Fitting a nanobody to a mixed polar and nonpolar site on a PqqD family protein

A surface that mixes hydrocarbon with amides and charged groups poses a double problem: a binder must cover the nonpolar parts while compensating every polar group that it strips of water. The target here, a PqqD family protein from Lachnospiraceae, presents such a surface, largely on helices, and the binder is a nanobody. All structures and effects on binding described here come from calculation rather than experiment.

Target sequence: METCRRVKIAVRRHVMYKRRERPYQKIKNDTRTLVLAGDQKSIIILNETAFVIWETCDGLNLRELVKKILELYKLPEEEYQATIENDCQNILTYLAENGLIKEYH

Starting nanobody, numbered sequentially along its chain: QVQLVESGGGLVQPRGSLRLSCAASGFFLFIDSMSWYRQAPGKEREMVSTIRIKDGSTNYSDSVKGRFTISRDNAKNTVYLHMNSLKPEDTAVYYCNAEAAYANPWGQGTQVTVSS

This is the structural model for those sequences.
């Protein structure tokens, strides 16, 4: 488990993310966004943070994205870097599975 | 994936007080808001209170304004509902809900019973 996770983290440091344009609509009187997934039939819902990650990740690798998120949230890197990296990776995986981004090298 | 665990329910006398807790797993600051809902037997689940995690702004249903206070402890990844001046009509299962990144998870619920 730990060894497999470390290998996955190392490989993903070289992964870049490309934002895919998808129709979306902010929900009236709500902070969430409805997005048409890449299959062109599923509707997914993103909160504000997930939407920001989708908008911001274009042309970045995970480390660069985490740095931007730490700056946006004014969080000390030393304390939060690992936690934010893990949660960003989970969100990016979800976005990729639904065709909102793609991965490349 | 965010998981939510409520606690703090119980039996209390009218005009009494109780504090509910909702602990969240995952990165708490990526949760945009957390809310308390309640459901009495035979009734629809209704919103009680909401707090935005990043700035702490709050909202309350009219039925609980002035009696209930929602608060957050970001260090513990936990939201509280402080309930004062409890009435028999506050008896319900109380549920925590989050606006997480791509999901809106619910906790299992905690029973609050105010004796009549």
């Amino acid at each position: 488990m730990e060894t497999c996770r470390r290998v996955k983290i190392a490989v993903r440091r070289h992964v870049m993310y490309k934002r895919r344009e998808r129709p979306y609509q902010k929900i009236k009187n709500d902070t969430r966004t409805l997005v048409l997934a890449g299959d062109q039939k599923s509707i997914i819902i993103l909160n504000e943070t997930a939407f920001v990650i989708w908008e911001t990740c274009d042309g970045l690798n995970l480390r660069e994205l985490v740095k931007k998120i730490l700056e946006l949230y004014k969080l000390p890197e030393e304390e939060y870097q690992a936690t934010i990296e893990n949660d960003c990776q989970n969100i990016l995986t979800y976005l990729a599975e639904n065709g909102l981004i793609k991965e490349y090298h | 994936q965010v998981q939510l665990v409520e606690s703090g329910g119980g039996l209390v006398q009218p005009r009494g007080s109780l504090r509910l807790s909702c602990a969240a797993s995952g990165f708490f600051l990526f949760i945009d808001s957390m809310s308390w809902y309640r459901q009495a037997p035979g009734k629809e689940r209704e919103m009680v209170s909401t707090i935005r995690i990043k700035d702490g702004s709050t909202n309350y249903s009219d039925s609980v304004k002035g009696r209930f206070t929602i608060s957050r402890d970001n260090a513990k990844n936990t939201v509280y509902l402080h309930m004062n001046s409890l009435k028999p009509e506050d008896t319900a299962v109380y549920y925590c809900n989050a606006e997480a990144a791509y999901a809106n998870p619910w906790g299992q619920g905690t029973q609050v019973t105010v004796s009549s």

At the outset, the nanobody's first binding loop, CDR1, meets a nonpolar patch formed by target Ile53, Ile69, Ile84 and Ile91, along with the polar Asn47, Thr49 and Asp87. CDR2 reaches target Glu48 and Tyr73, while CDR3 spans target Arg32, Asn47 and Tyr94. Each mutant is made from the running best nanobody and compared with it.

1. L29K+D32N+R52G changes three charges. Binder Leu29 has no steady partner, Asp32 hydrogen-bonds to target Thr49 and the Glu48 backbone, and binder Arg52 forms a salt bridge with that glutamate. The combination is predicted to be severely damaging. No reliable pose emerges; losing the salt bridge is one plausible cause.

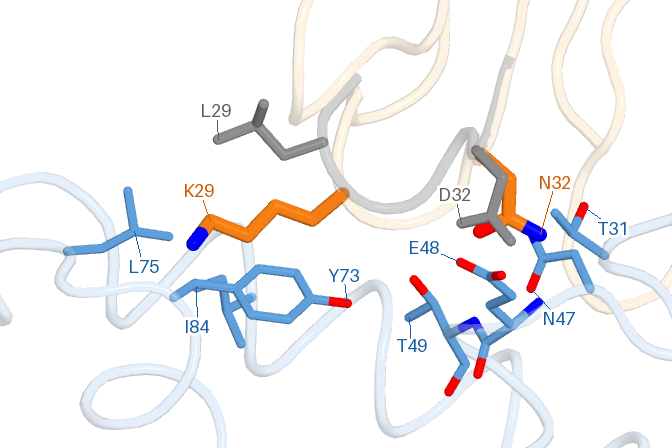
D32N and L29K are laid onto the earlier pose near target Asn47, Glu48, Thr49 and Tyr73, with old side chains gray, new ones orange and target residues blue. Only one of the repeated predictions is pictured each time, with dashes for its possible hydrogen bonds; the description keeps to bonds found in a majority of the models.

2. M34V+K54G+A100L replaces Met34, which lacks a lasting contact, Lys54, which touches target Thr49 and Tyr73, and Ala100, whose backbone bonds to target Asn47. This mutant is predicted to bind more weakly. Its placement is uncertain, but glycine cannot reproduce the lysine's side-chain contacts, which may contribute.

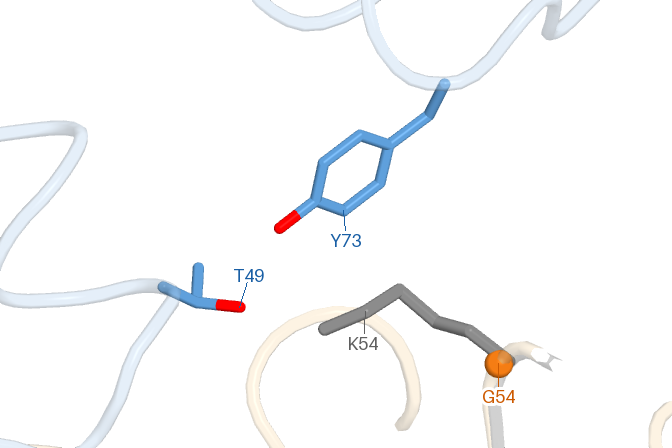
K54G is laid onto the earlier pose beside target Thr49 and Tyr73.

3. F28T+L29E puts polar groups in place of Phe28 and Leu29, neither steadily engaged with the target. The pair is predicted to diminish binding. The complex cannot be modelled with confidence, and the contacts do not explain the loss.

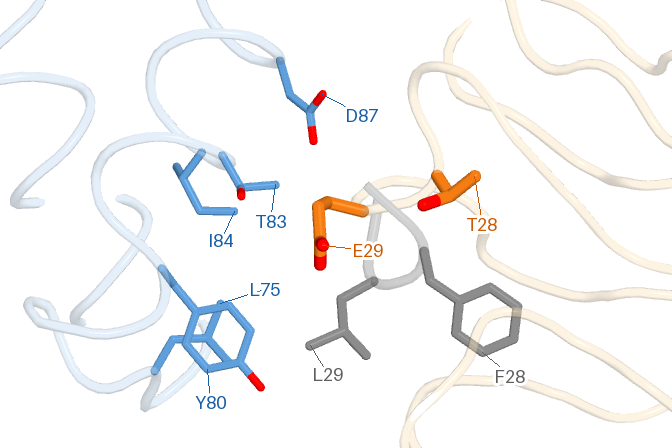
L29E and F28T appear near target Thr83, Ile84 and Asp87.

4. F27L+F30Y+I31S alters CDR1, where Phe27 rests on target Asp87, binder Phe30 covers the isoleucine patch, and binder Ile31 grazes target Asn47. The set is predicted to be damaging. No dependable pose is available, though forcing a tyrosine hydroxyl among hydrocarbons could be costly.

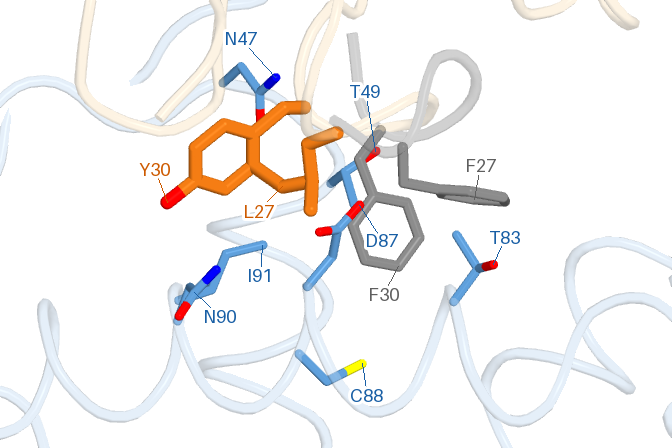
F30Y and F27L are superimposed on the earlier pose near target Thr49, Asp87 and Ile91.

5. A100S+Y102F adds a hydroxyl to Ala100, whose backbone bonds to target Asn47, and removes one from binder Tyr102, which lies against target Tyr94. These mutations are predicted to diminish binding. The resulting geometry is unresolved, and the original contacts suggest no clear cause.

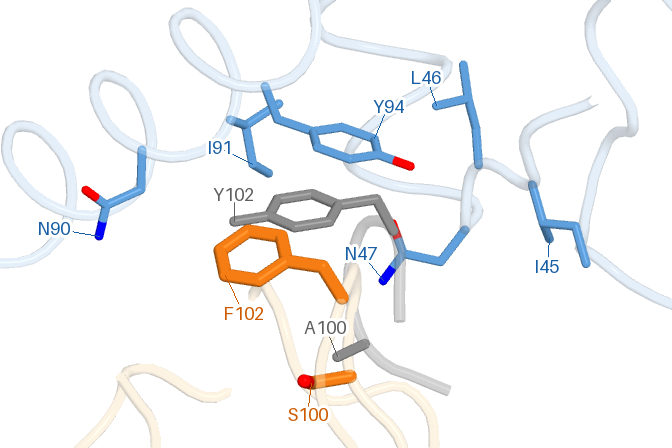
Y102F and A100S are shown with target Asn47, Asn90, Ile91 and Tyr94.

6. E99D+A100Y+N104R reworks CDR3. Glu99 bonds to target Thr31 and forms a salt bridge with Arg32, but sits near target Asp30; binder Ala100 and Asn104 bond to target Asn47 and Arg32, respectively. The mutant is predicted to bind far more tightly and becomes the running best. Binder Asp99 retains a backbone bond to target Asn47, the new Tyr100 bonds to target Asp87, and the new Arg104 lies against target Arg32 despite their like charges. Less repulsion from target Asp30 may help, as may added packing by binder Leu29 and Tyr102, but no mutation is isolated.

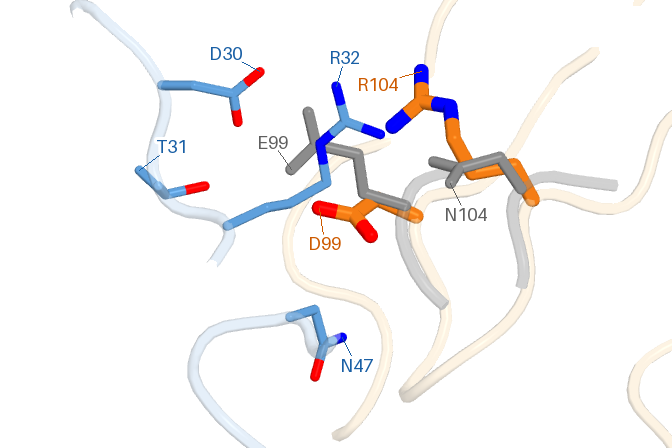
E99D and N104R appear beside target Asp30, Thr31, Arg32 and Asn47.

7. F27G+D99E+Y102K replaces Phe27, now spread across target Tyr73, Leu75, Tyr80 and their neighbors, Asp99, beside target Arg32, and Tyr102, against target Ile91 and Tyr94. Together they are predicted to diminish binding sharply. The pose shifts, all three new residues merely brush the target, and binder Phe30 loses part of its patch. Removing two aromatic surfaces probably contributes.

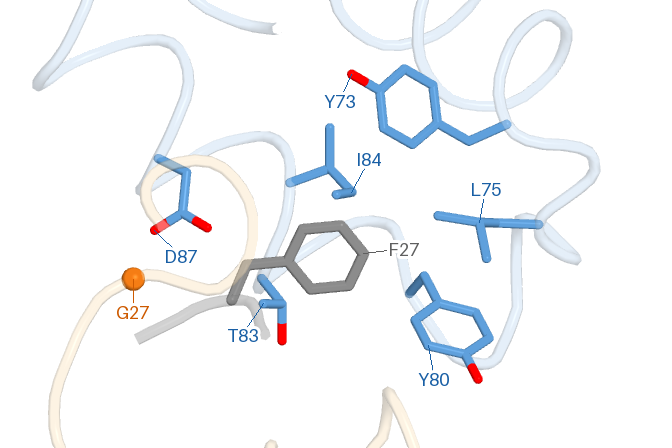
F27G is shown with target Tyr73, Leu75, Tyr80 and Asp87.

8. F30A+D32P+Y102F changes Phe30 on the isoleucine patch, Asp32 at target Glu48 and Thr49, and Tyr102 at target Ile91 and Tyr94. The mutant is predicted to bind much more weakly. Binder Ala30 makes backbone bonds but misses the isoleucines, Pro32 lacks the aspartate's hydrogen bonds, and Phe102 keeps only target Tyr94. Both lost packing and lost polar bonds probably matter.

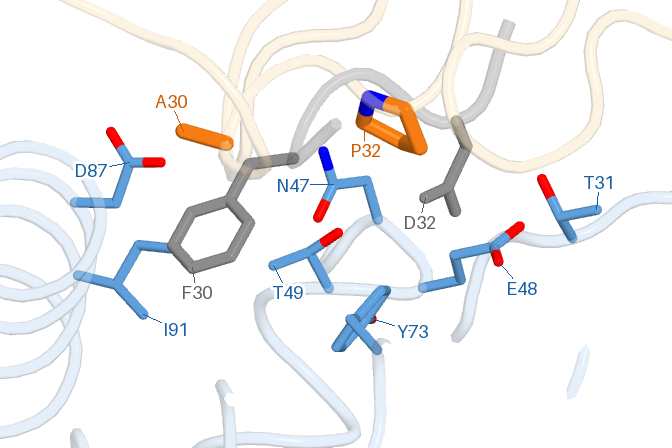
F30A and D32P appear near target Asn47, Glu48, Thr49 and Ile91.

9. D32Y+Y100I replaces Asp32, bonded to target Glu48 and Thr49, and Tyr100, bonded to target Asp87. This pair is predicted to be highly damaging. The nanobody docks differently, with its Tyr32 against target Tyr73, Ile84 and Asp87 and its Ile100 scarcely engaged. The ring may not fit the aspartate's polar niche.

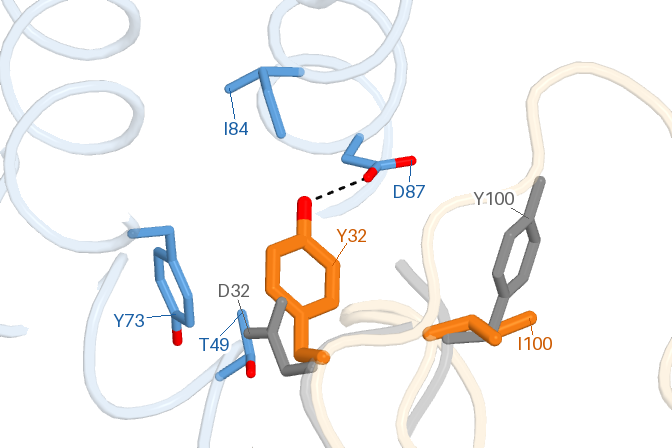
D32Y and Y100I are shown near target Thr49, Tyr73, Ile84 and Asp87, with the old binder laid onto the new pose.

10. F28T+L29E returns in a background where binder Phe28 still lacks a steady partner but Leu29 touches target Tyr73 and Leu75. The pair is predicted to be advantageous and is carried forward. Both new residues bond through their backbones to target Asp87, and Glu29 also bonds to target Thr83. Binder Phe27 moves toward target Asn90, while binder Asp32 gains hydrogen bonds. The contrast with mutant 3 suggests that the altered CDR3 lets CDR1 settle differently.

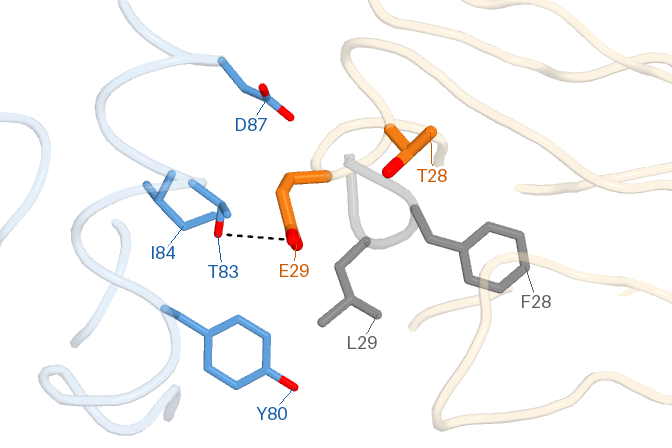
L29E and F28T appear near target Tyr80, Thr83, Ile84 and Asp87, with the old binder laid onto the new pose.

11. E29W+F30Q+R104Y replaces Glu29, at target Thr83, Ile84 and Asp87, together with binder Phe30 on the isoleucine patch and Arg104 against target Arg32. The combination is predicted to boost binding and gives a new running best. Trp29 takes over much of the patch and reaches target Tyr73, Gln30 bonds to target Asp87 and Asn90, and Tyr104 stays against target Arg32. The indole seemingly assumes the nonpolar role, freeing its neighbor for polar partners.

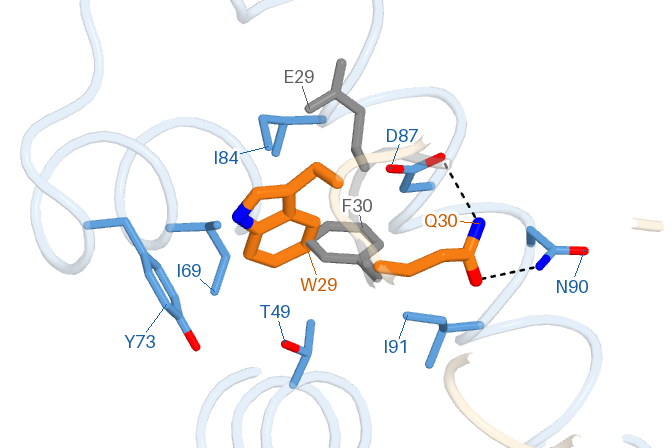
F30Q and E29W are shown among target Ile69, Tyr73, Ile84, Asp87 and Asn90.

12. D32E+D99E+Y102E places glutamate at three positions. Asp32 bonds along target Asn47 to Thr49, Asp99 touches target Arg32 and Asn47, and Tyr102 meets target Asn90 and Tyr94. The result is predicted to bind far more weakly. No convincing pose is found; longer acids may misalign polar bonds, and an aromatic contact is sacrificed.

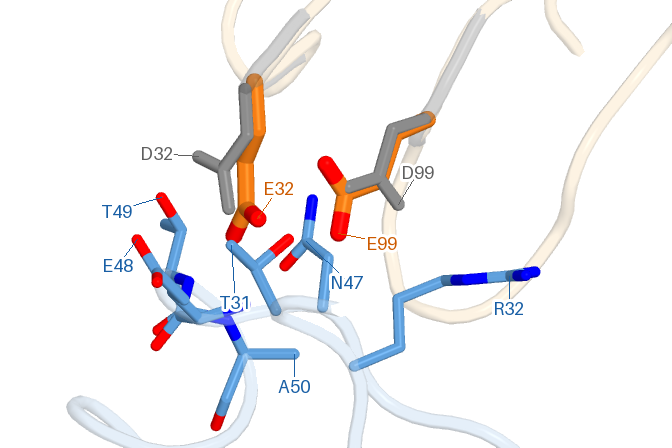
D32E and D99E are laid onto the earlier pose near target Arg32, Asn47, Glu48 and Thr49.

13. D32E+Y104R alters Asp32, bonded along target Asn47 to Thr49, and Tyr104, resting on target Arg32. It is predicted to be severely damaging, and the docking is uncertain. Because earlier running bests carry Arg104, suspicion falls on Glu32, whose extra methylene could push the carboxylate past its partners.

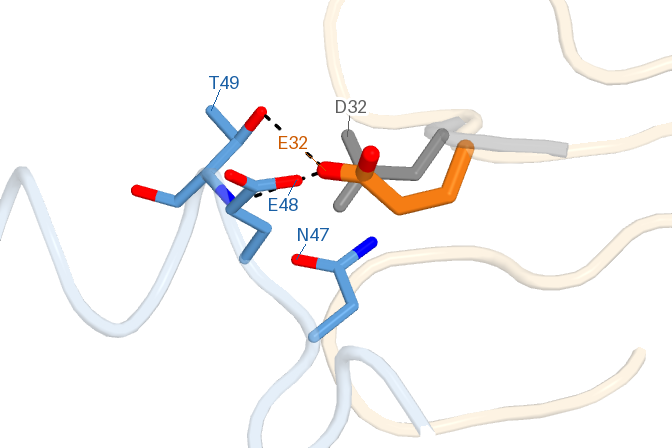
D32E appears beside target Asn47, Glu48 and Thr49.

14. Y100F+Y104R changes Tyr100, now hydrogen-bonded to target Asn90, and Tyr104, against target Arg32. This mutant is predicted to bind more tightly, and both mutations are kept. Phe100 bonds through its backbone to target Asn47, Arg104 lies on target Arg32, and binder Phe27 regains target Asp87. These contacts do not clearly explain the gain, but the outcome strengthens the case against Glu32 in mutant 13.

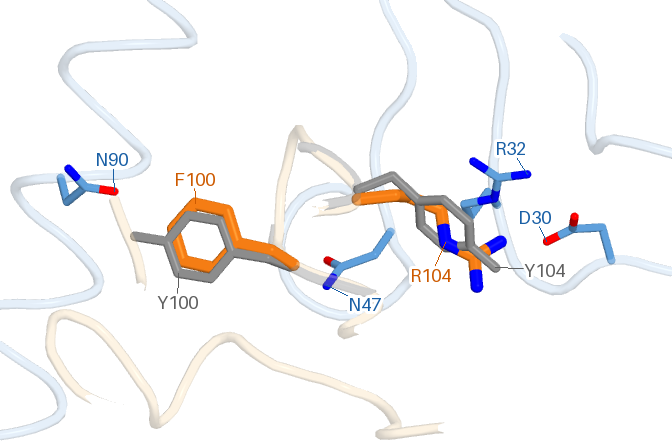
Y100F and Y104R are shown with target Asp30, Arg32, Asn47 and Asn90.

15. F27M+D99Q+R104K replaces Phe27, lying across target Asn86, Asp87 and Asn90, and binder Asp99 and Arg104, both touching target Arg32. The mutations are predicted to diminish binding greatly. With no trustworthy pose, the loss of a flat ring and of an acid near the target's arginine remain only possible causes.

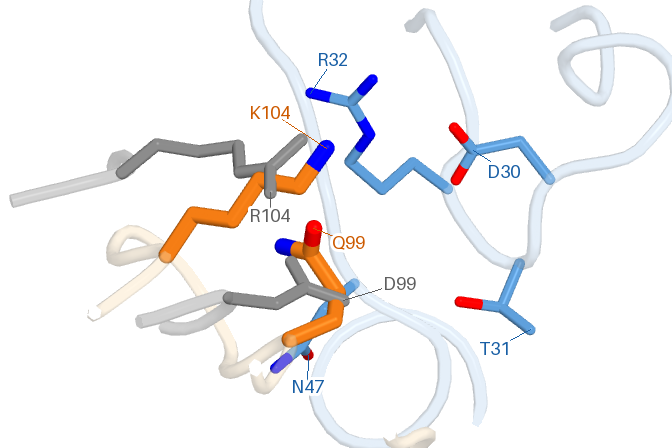
D99Q and R104K appear near target Asp30, Thr31, Arg32 and Asn47.

16. D32Y+K54T+R104S changes Asp32, bonded along target Asn47 to Thr49, binder Lys54, at target Thr49 and Tyr73, and binder Arg104, at target Arg32. This combination is predicted to be very damaging. In a different pose, Tyr32 bonds to target Asp87, Thr54 to the target's Tyr73 backbone, and Ser104 to target Asn47. Tyr32 finds the same partners as in mutant 9, suggesting that it drives the rearrangement.

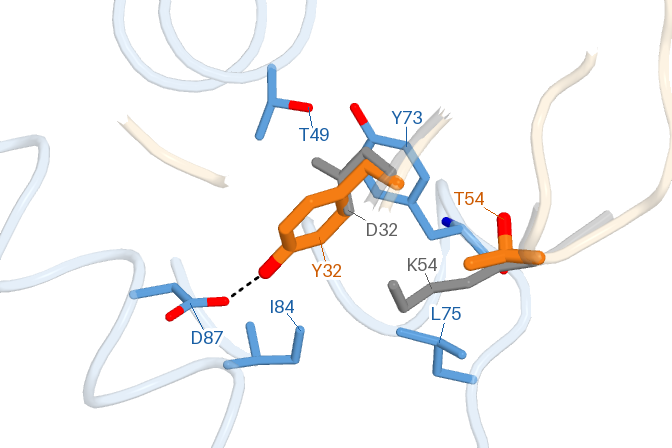
D32Y and K54T are shown near target Thr49, Tyr73 and Asp87, with the old binder laid onto the new pose.

17. F27E+Y102R+R104M replaces Phe27 and Tyr102, which both touch target Asn90, and Arg104, beside target Arg32. The mutant is predicted to bind much more weakly. Its orientation is unclear, but flexible charged chains are probably poor substitutes for rings lying along a helix.

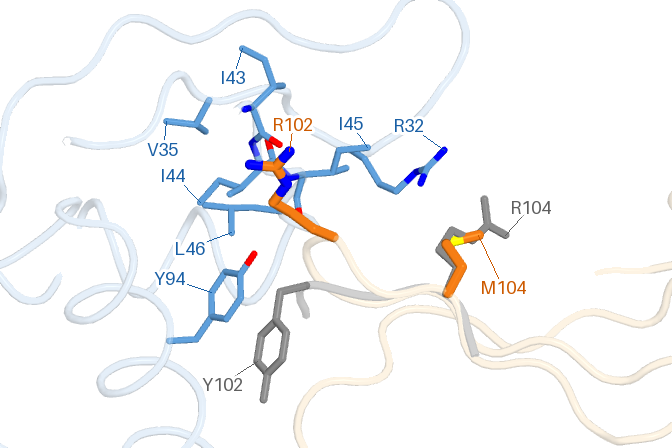
Y102R and R104M are superimposed on the earlier pose near target Arg32, Ile45 and Tyr94.

18. W29I+Q30W+Y102H alters Trp29 on the nonpolar patch, Gln30, bonded to target Asn90, and Tyr102, at target Asn90 and Tyr94. The set is predicted to diminish binding steeply. No secure pose results. Isoleucine may underfill the space left by Trp29, and an indole at position 30 may be unable to replace the glutamine's bonding.

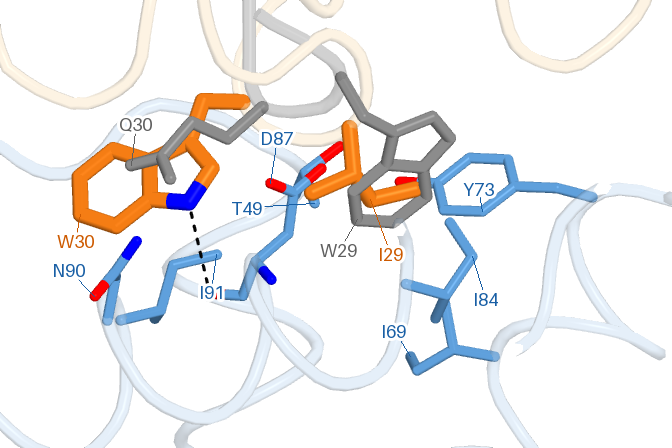
Q30W and W29I appear among target Ile69, Tyr73, Ile84, Asp87 and Asn90.

The best design overall is mutant 14, which differs from the start by F28T+L29W+F30Q+E99D+A100F+N104R. It is predicted to bind far more tightly than the starting nanobody, and its interface is modelled with confidence.

Final sequence: QVQLVESGGGLVQPRGSLRLSCAASGFTWQIDSMSWYRQAPGKEREMVSTIRIKDGSTNYSDSVKGRFTISRDNAKNTVYLHMNSLKPEDTAVYYCNADFAYARPWGQGTQVTVSS

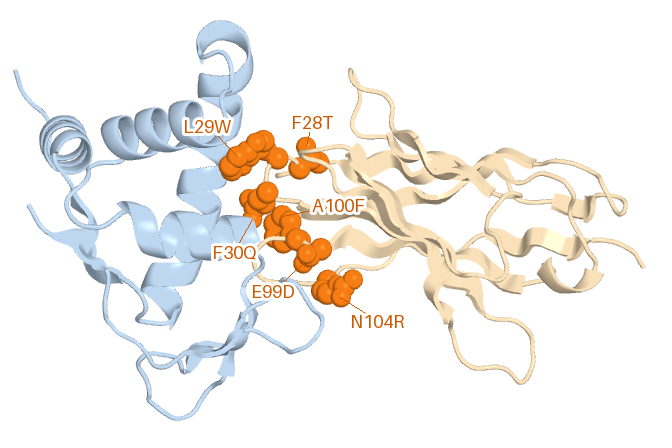
The whole final complex shows the target in pale blue and the binder in pale orange, with side chains that differ from the start as orange spheres.

The predictions favor a large aromatic group on the patch around target Ile69 and Ile84, best supplied here by binder Trp29 with a polar Gln30 beside it. They favor a short acid at binder position 32, bonding along target Asn47 to Thr49, supported by Arg52 opposite target Glu48 and Lys54 at target Thr49. Binder Phe27 and Tyr102 supply rings along the helix bearing target Asn90. In CDR3, the backbone of Asp99, Phe100 and Ala101 holds target Asn47, while either arginine or tyrosine at position 104 can lie against target Arg32.

The predictions disfavor combinations that replace binder Asp32, put small or charged residues at positions 27 or 102, strip the CDR2 side chains, or leave the nonpolar patch uncovered. Nearby like charges are not in themselves grounds for a mutation, since binder Asp32 and Arg104 both have them. All these preferences are inferred from grouped mutations, and the same mutations can be predicted to diminish binding in one background and boost it in another.